# Mutations in a minibinder against a Bradyrhizobium DMP19 domain protein

A methionine flanked by two acidic residues marks one side of a mostly helical site on the target, the DNA mimic protein DMP19 C-terminal domain-containing protein from Bradyrhizobium.

Target sequence: MRNADPDAFINTAIEVGSRALRDGRGIGALDADQRLVYLISEAEVLCDMEGIDSFLDRYFPQWMEETASAFAEVGAAEIAVALRAIDADTIHEDPLLDRANDLITSRAGYGYEAVRQAVERRLTKRSP

Starting binder, 64 residues: PTREELEELIEKTEKNIELQEQIIAARPRMSDGEFAYEFNKLVHYLESLKDRLERYRAELEALS

A model of the two together, with the target as the first chain:
């Protein structure tokens, strides 16, 4: 494998994750570093284009904690808290969903460079 | 879903596909990793919309 290139890893994770869903294998087929990227990218796209309900339809409840942890890892603490507030008892509370949606669509607390750096740290740990 | 619900979903999905194709075609070229990330997300979202449209059309046909 080539040296760790976070930009290339990120693009591959999106491609592999998208293919895993299309093939019916689910995102469990991705490794945890790929899922970090893919869950953030899916939350961004689905909230931007359709609203958080579409993200929840696909990823609640199985992937919610991993998504919240991914956002925390890239510095988006408020997004992580907002996602963790959504559970089976609260998923119908519009203010909680709107809060999470607004935070994600505004990239509260992070940007691409934060995602890139988190990936770089993870790739460094793979290959000391 | 009812026939009417599927027809509405199909129309909305068709309009969304058209919009995403226009956005992708109009996007200026950029050479950094952030542009590639944003572009790649949209390309795969467009592919997912096309798959969704095919599913809705198949469901509608099955109601016949």

The binder initially meets the site through its second helix. Each round mutates the current lead, the best design so far, and is judged against it. All structures and changes in binding are computationally predicted, not measured. Residues belong to the binder unless marked as the target's.

Round 1. N16H/Y37V replaces a first-helix asparagine with no persistent contact and a tyrosine that lies against target I10, I14, S41, E44 and Y112, hydrogen-bonding to the glutamate. The pair is strongly disfavored by the calculation, and no reliable complex emerges. Valine is probably too short to span this patch, although its effect is not isolated.

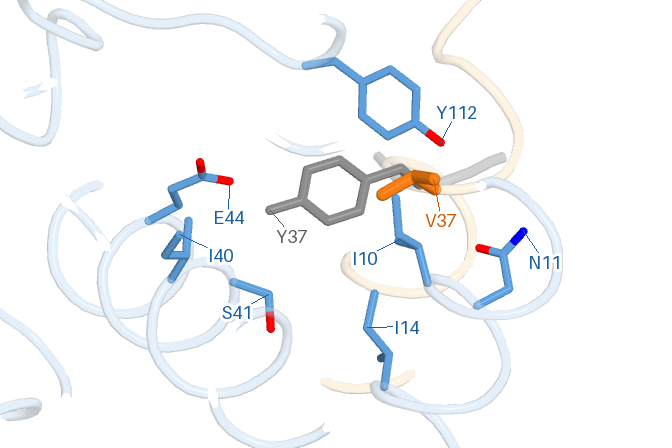
Y37V overlaid on the earlier pose, with the old side chain gray, the new one orange and target residues, including I14, E44 and Y112, blue. Throughout, dashed lines are the polar contacts of just the one model drawn; the text follows the consensus of the predictions, so the two can differ.

Round 2. In H44Q/E47L, the original histidine touches target I14, E15 and S18, hydrogen-bonding to the glutamate, while E47 forms a salt bridge with target R22. Predicted binding is essentially unchanged. Q44 keeps the same neighbors but bonds to target R22, perhaps compensating for L47, which only grazes that arginine.

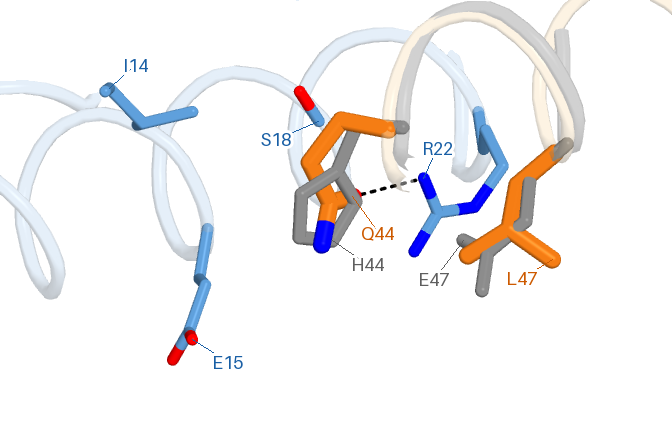
H44Q/E47L with target I14, E15, S18 and R22.

Round 3. Q20V alters a first-helix glutamine that brushes target M49. The calculation shows no preference, and the current lead stays. Valine remains just as peripheral, although Y45 picks up target L46.

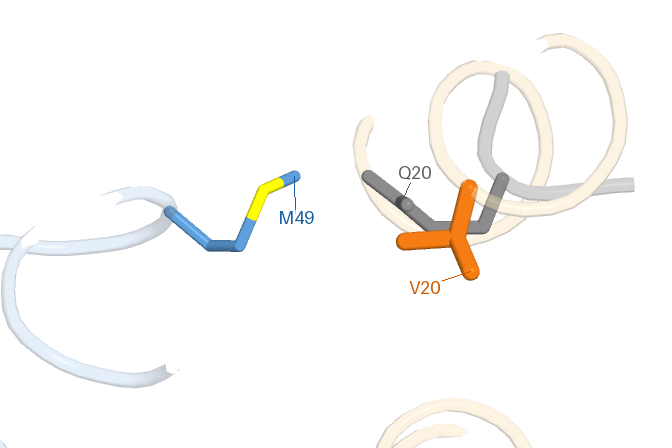
Q20V beside target M49.

Round 4. Y37R/N40K puts positive charges in place of the tyrosine bonded to target E44 and an asparagine that touches target I14 and bonds to the backbone of target N11. The variant is predicted to bind far worse and cannot be placed reliably. Despite the acids nearby, charged groups may sit poorly against target I10 and I14.

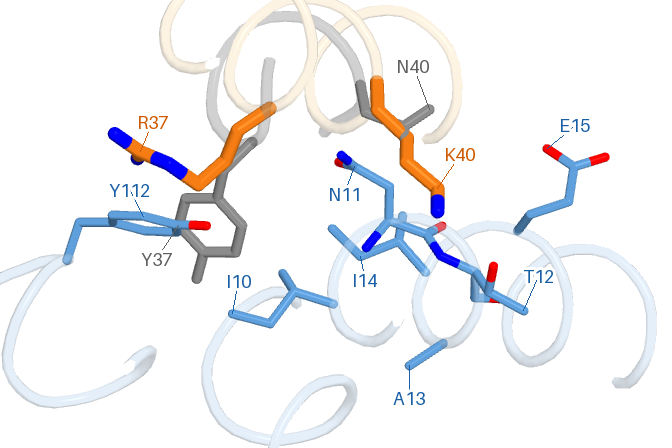
Y37R/N40K overlaid on the earlier pose, near target I10, N11, I14 and E15.

Round 5. Q20L/K50R changes the glutamine near target M49 and a lysine with no lasting contact. The result is computed to be neutral. Neither new side chain engages the target steadily. N40 loses its backbone bond and K41 its contact with target V45, apparently at little cost.

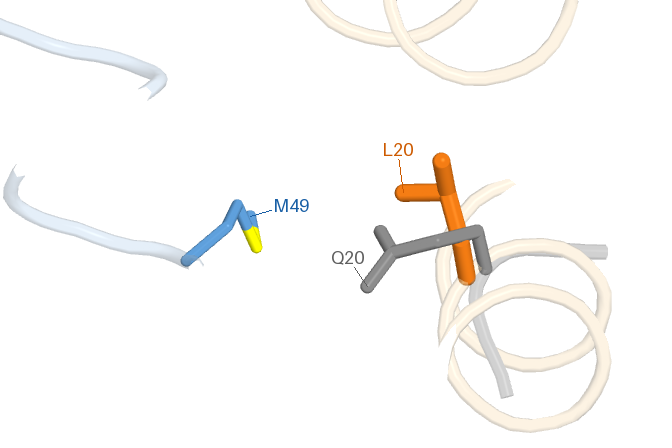
Q20L with target M49.

Round 6. Y45I/D51Q removes a tyrosine that rests on target V45, M49 and E50 and hydrogen-bonds to the last, along with an aspartate paired with target R22. This is predicted to impair binding severely. With no dependable model of the complex, the loss of the ring, the salt bridge or both could be responsible.

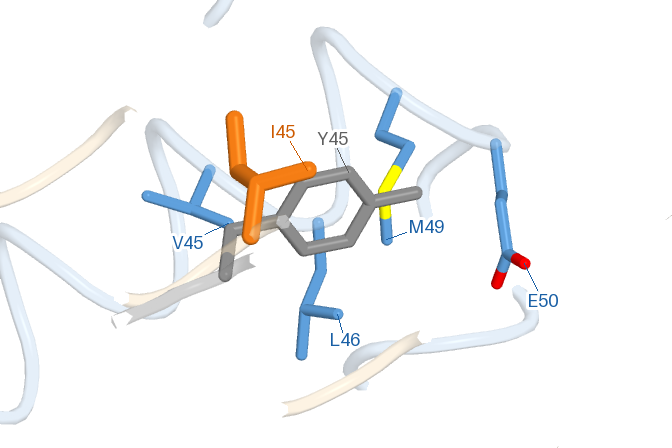
Y45I with target V45, L46, M49 and E50.

Round 7. N40H/K41N/Y45H alters the asparagine at target N11, the tyrosine at target M49, and a lysine that touches target S41 and V45 and forms a salt bridge with target E44. The combination is computed to be highly unfavorable, leaving the binding mode uncertain. Asparagine lacks lysine's charge and reach, and histidine covers less surface than tyrosine, so several losses may add up.

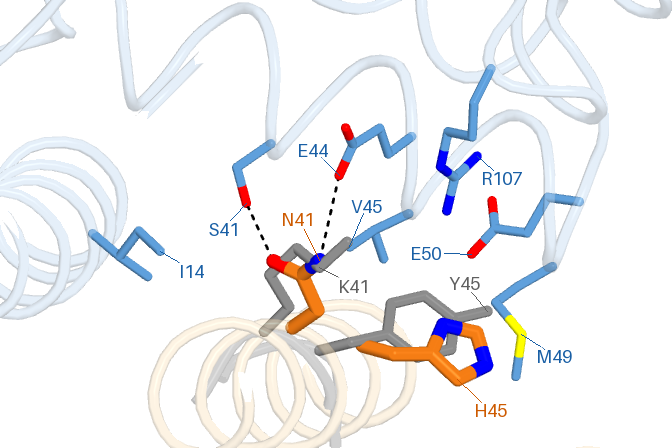
K41N/Y45H with target S41, E44, V45, M49 and E50.

Round 8. F39L/H44Q/S48T changes the histidine beside target I14, E15 and S18, plus two residues without steady contacts. The design is predicted to bind worse. Q44 now bonds to target S41 and E42, and T48 to target R58, while the links from D51 to target R22 and from N40 to target N11 disappear. The helix may have shifted, trading established contacts for less useful ones.

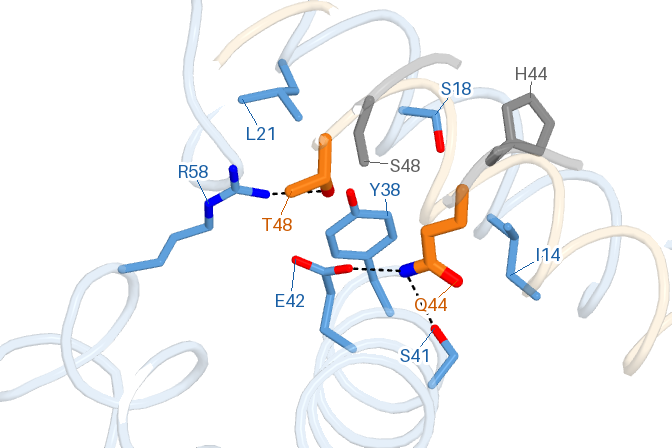
H44Q/S48T with target I14, Y38, S41, E42 and R58.

Round 9. E34P/Y37M replaces two residues that touch target Y112, the tyrosine also reaching target S41 and E44. The pair is disfavored by the calculation. P34 retains its contact, and M37 covers target I10, I14 and Y112 but misses the serine and glutamate. Methionine appears to reproduce only the hydrophobic part of tyrosine's role, though proline may also disturb the helix.

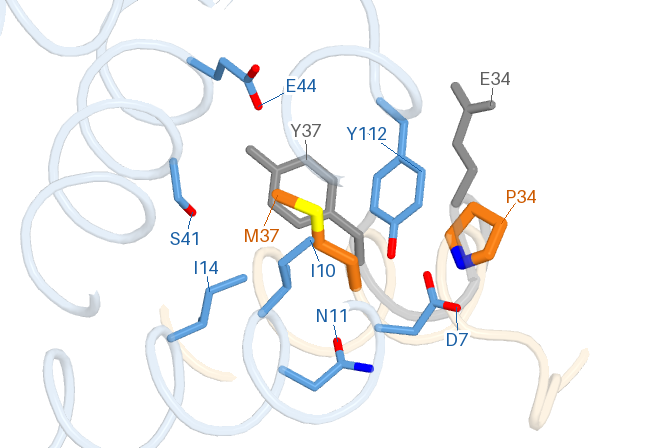
E34P/Y37M with target I10, I14, S41, E44 and Y112.

Round 10. E34L/L49F mutates the glutamate against target Y112 and a leucine that skims target E50. These mutations are predicted to impair binding. L34 keeps its neighbor, F49 settles against target E50, and Q20 and Y45 gain packing on target M49 and L46, respectively, while K41 leaves target V45. The contacts do not readily explain the decline.

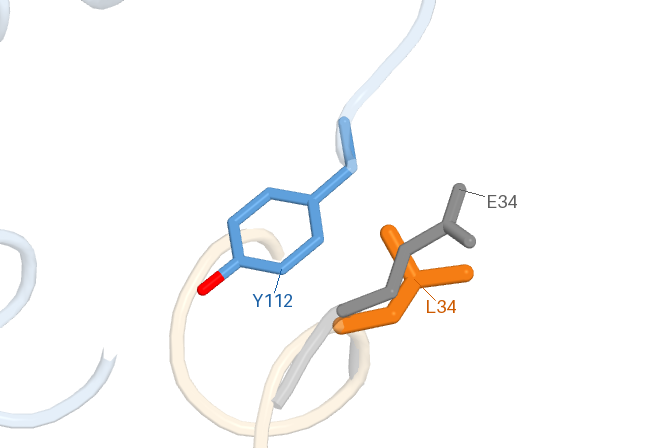
E34L beside target Y112.

Round 11. E34V/Y37I/N40V introduces β-branched side chains where the current lead touches target I14 and Y112 and hydrogen-bonds to target E44 and N11. The set is computed to be unfavorable. Hydrophobic contacts persist, but both hydrogen bonds are gone. That loss, or the modest helix propensity of valine and isoleucine, may account for the result.

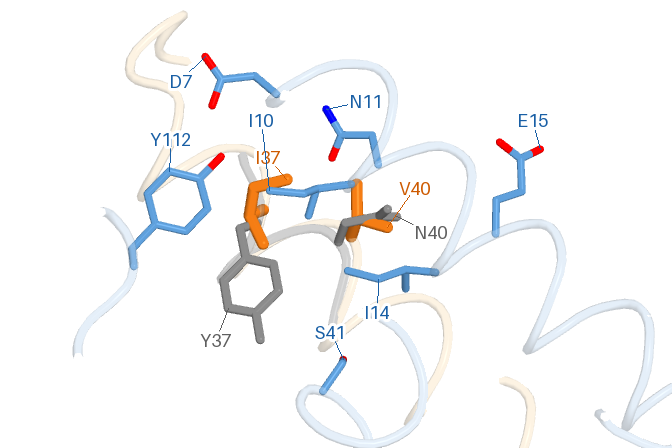
Y37I/N40V with target I10, N11, I14 and Y112.

Round 12. S48T adds a methyl group to a serine with no regular target partner. It is favored by the calculation and enters the current lead. T48 makes only glancing contact with target R58, but H44 moves off target I14 and E15 to hydrogen-bond with target S18 and Y38, and N40 loses its backbone bond. The benefit may therefore be indirect. It also suggests that threonine alone does not explain round 8.

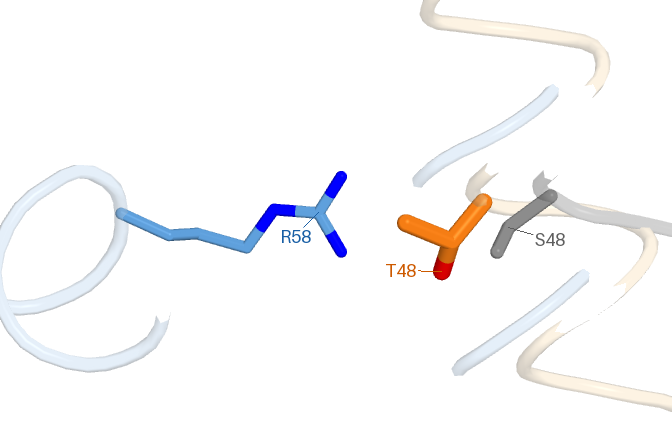
S48T beside target R58.

Round 13. K12R/H44N/R52E changes a first-helix lysine without steady contacts, the histidine now bonded to target S18, Y38 and E42, and an arginine paired with target E50. The variant is predicted to bind better, and all three mutations are kept. R12 takes over the salt bridge, N44 bonds to target S18, and E52 has no lasting partner. K15 and N16 come to rest on target M49, with K15 also bonding to the backbone of target D48. Recruitment of the first helix plausibly explains the gain, though no single mutation can be credited.

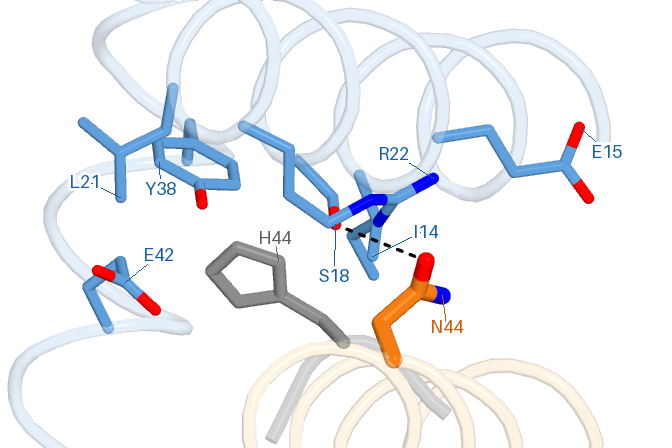
H44N with target S18, Y38 and E42.

Round 14. K15T/L19M/K41Y replaces the lysine bonded to target D48, a leucine at the fringe of target D48 and M49, and the lysine paired with target E44. It is heavily disfavored by the calculation, and no trustworthy arrangement is found. Removing two positive charges from residues facing an acidic surface is a likely cause.

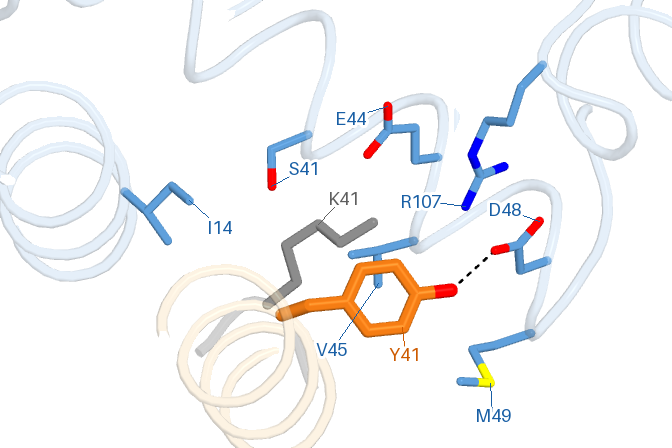
K41Y with target S41, E44, V45 and R107.

Round 15. L19R/Y45A alters the same peripheral leucine and truncates the tyrosine covering target V45, L46, M49 and E50. The design is predicted to bind much worse. R19 reaches target M49, but A45 scarcely meets target V45, and K15 loses its hold on target D48 and M49. The ring probably fills this patch and may help seat the first helix.

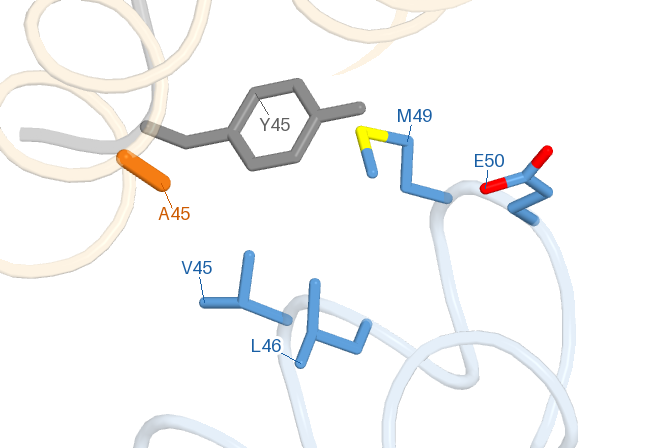
Y45A with target V45, L46, M49 and E50.

Round 16. Y37R/N40S exchanges the tyrosine lying between target I10, I14 and E44 and the asparagine bonded to target N11. The pair is computed to be very unfavorable and yields no credible pose. Arginine fares as it does in round 4 with a different partner, which points toward position 37, although both variants also lose N40.

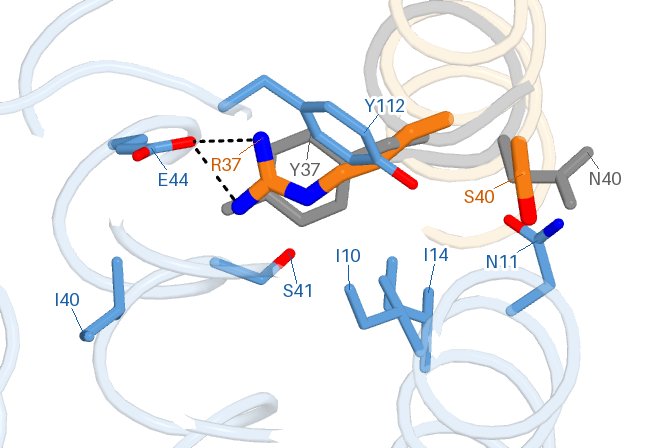
Y37R/N40S overlaid on the earlier pose, near target I10, N11, I14 and E44.

Round 17. N44Y/E47L replaces the asparagine bonded to target S18 and a glutamate that by now only brushes target R22. The mutations are predicted to improve binding, and both join the current lead. Y44 spreads over target I14, E15 and S18, and L47 lies against target R22, while N16 leaves target M49. Greater burial of nonpolar surface, perhaps including the arginine's aliphatic stem, is the likely reason. E47L is also part of the neutral round 2, so its value may depend on its neighbors.

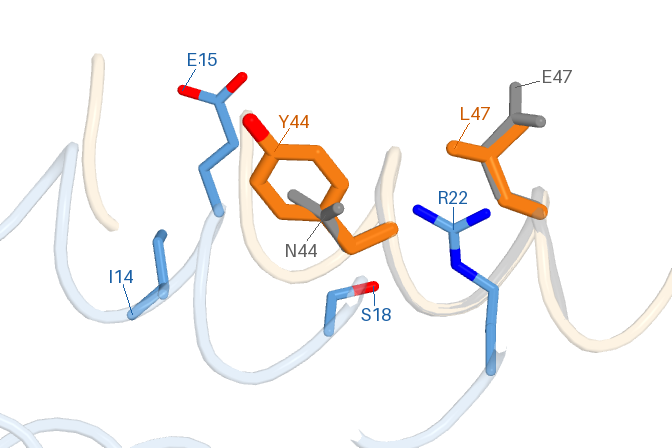
N44Y/E47L with target I14, E15, S18 and R22.

Round 18. R12F/A36H/L47M changes the arginine paired with target E50, an alanine just reaching target N11, and the leucine on target R22. This is predicted to impair binding greatly. F12 still touches target E50 but cannot form a salt bridge, H36 stays marginal, and both M47 and T48 draw back from target R22. The lost charge pair and the looser packing may both contribute.

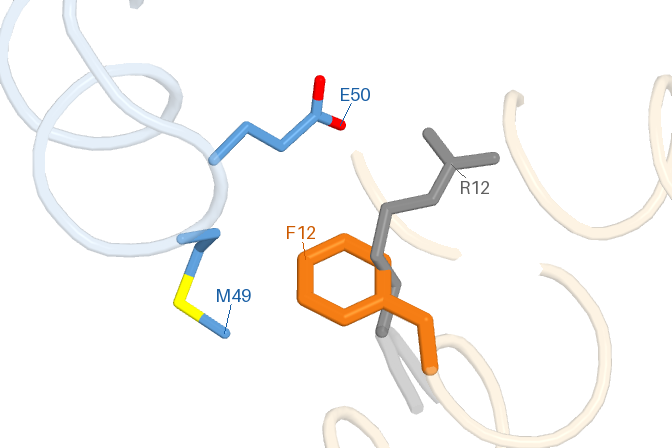
R12F with target M49 and E50.

The best design is that of round 17. It carries K12R/H44Y/E47L/S48T/R52E relative to the start and is predicted to bind far better, with a confidently modelled interface.

Final binder: PTREELEELIERTEKNIELQEQIIAARPRMSDGEFAYEFNKLVYYLLTLKDELERYRAELEALS

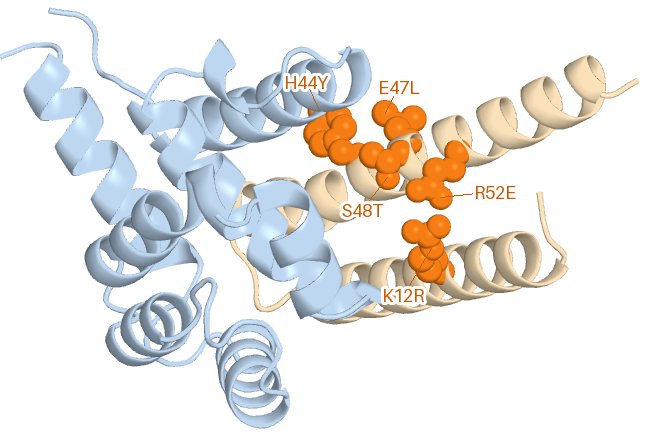
The final complex, with the target pale blue, the binder pale orange and side chains that differ from the start as orange spheres.

The predictions favor a second helix with tyrosines at 37 and 45, each combining hydrophobic packing with a hydrogen bond to a glutamate, target E44 and E50 respectively. They also favor long basic side chains facing the acidic stretch: K41 at target E44 and, from the first helix, R12 at target E50 and K15 at target D48 and M49. Position 44 accepts several side chains, with tyrosine favored in combination with a leucine at 47 against target R22. Threonine is preferred to serine at 48, while N40 bonds to target N11 and E34 rests on target Y112.

Every variant that replaces Y37, K41 or Y45 is disfavored by the calculation, as are those that remove R12 or K15, although each carries other mutations too. On this evidence, the changes to avoid are shrinking the tyrosines at 37 and 45, placing arginine at 37, and stripping away the positive charges that engage the target's acids.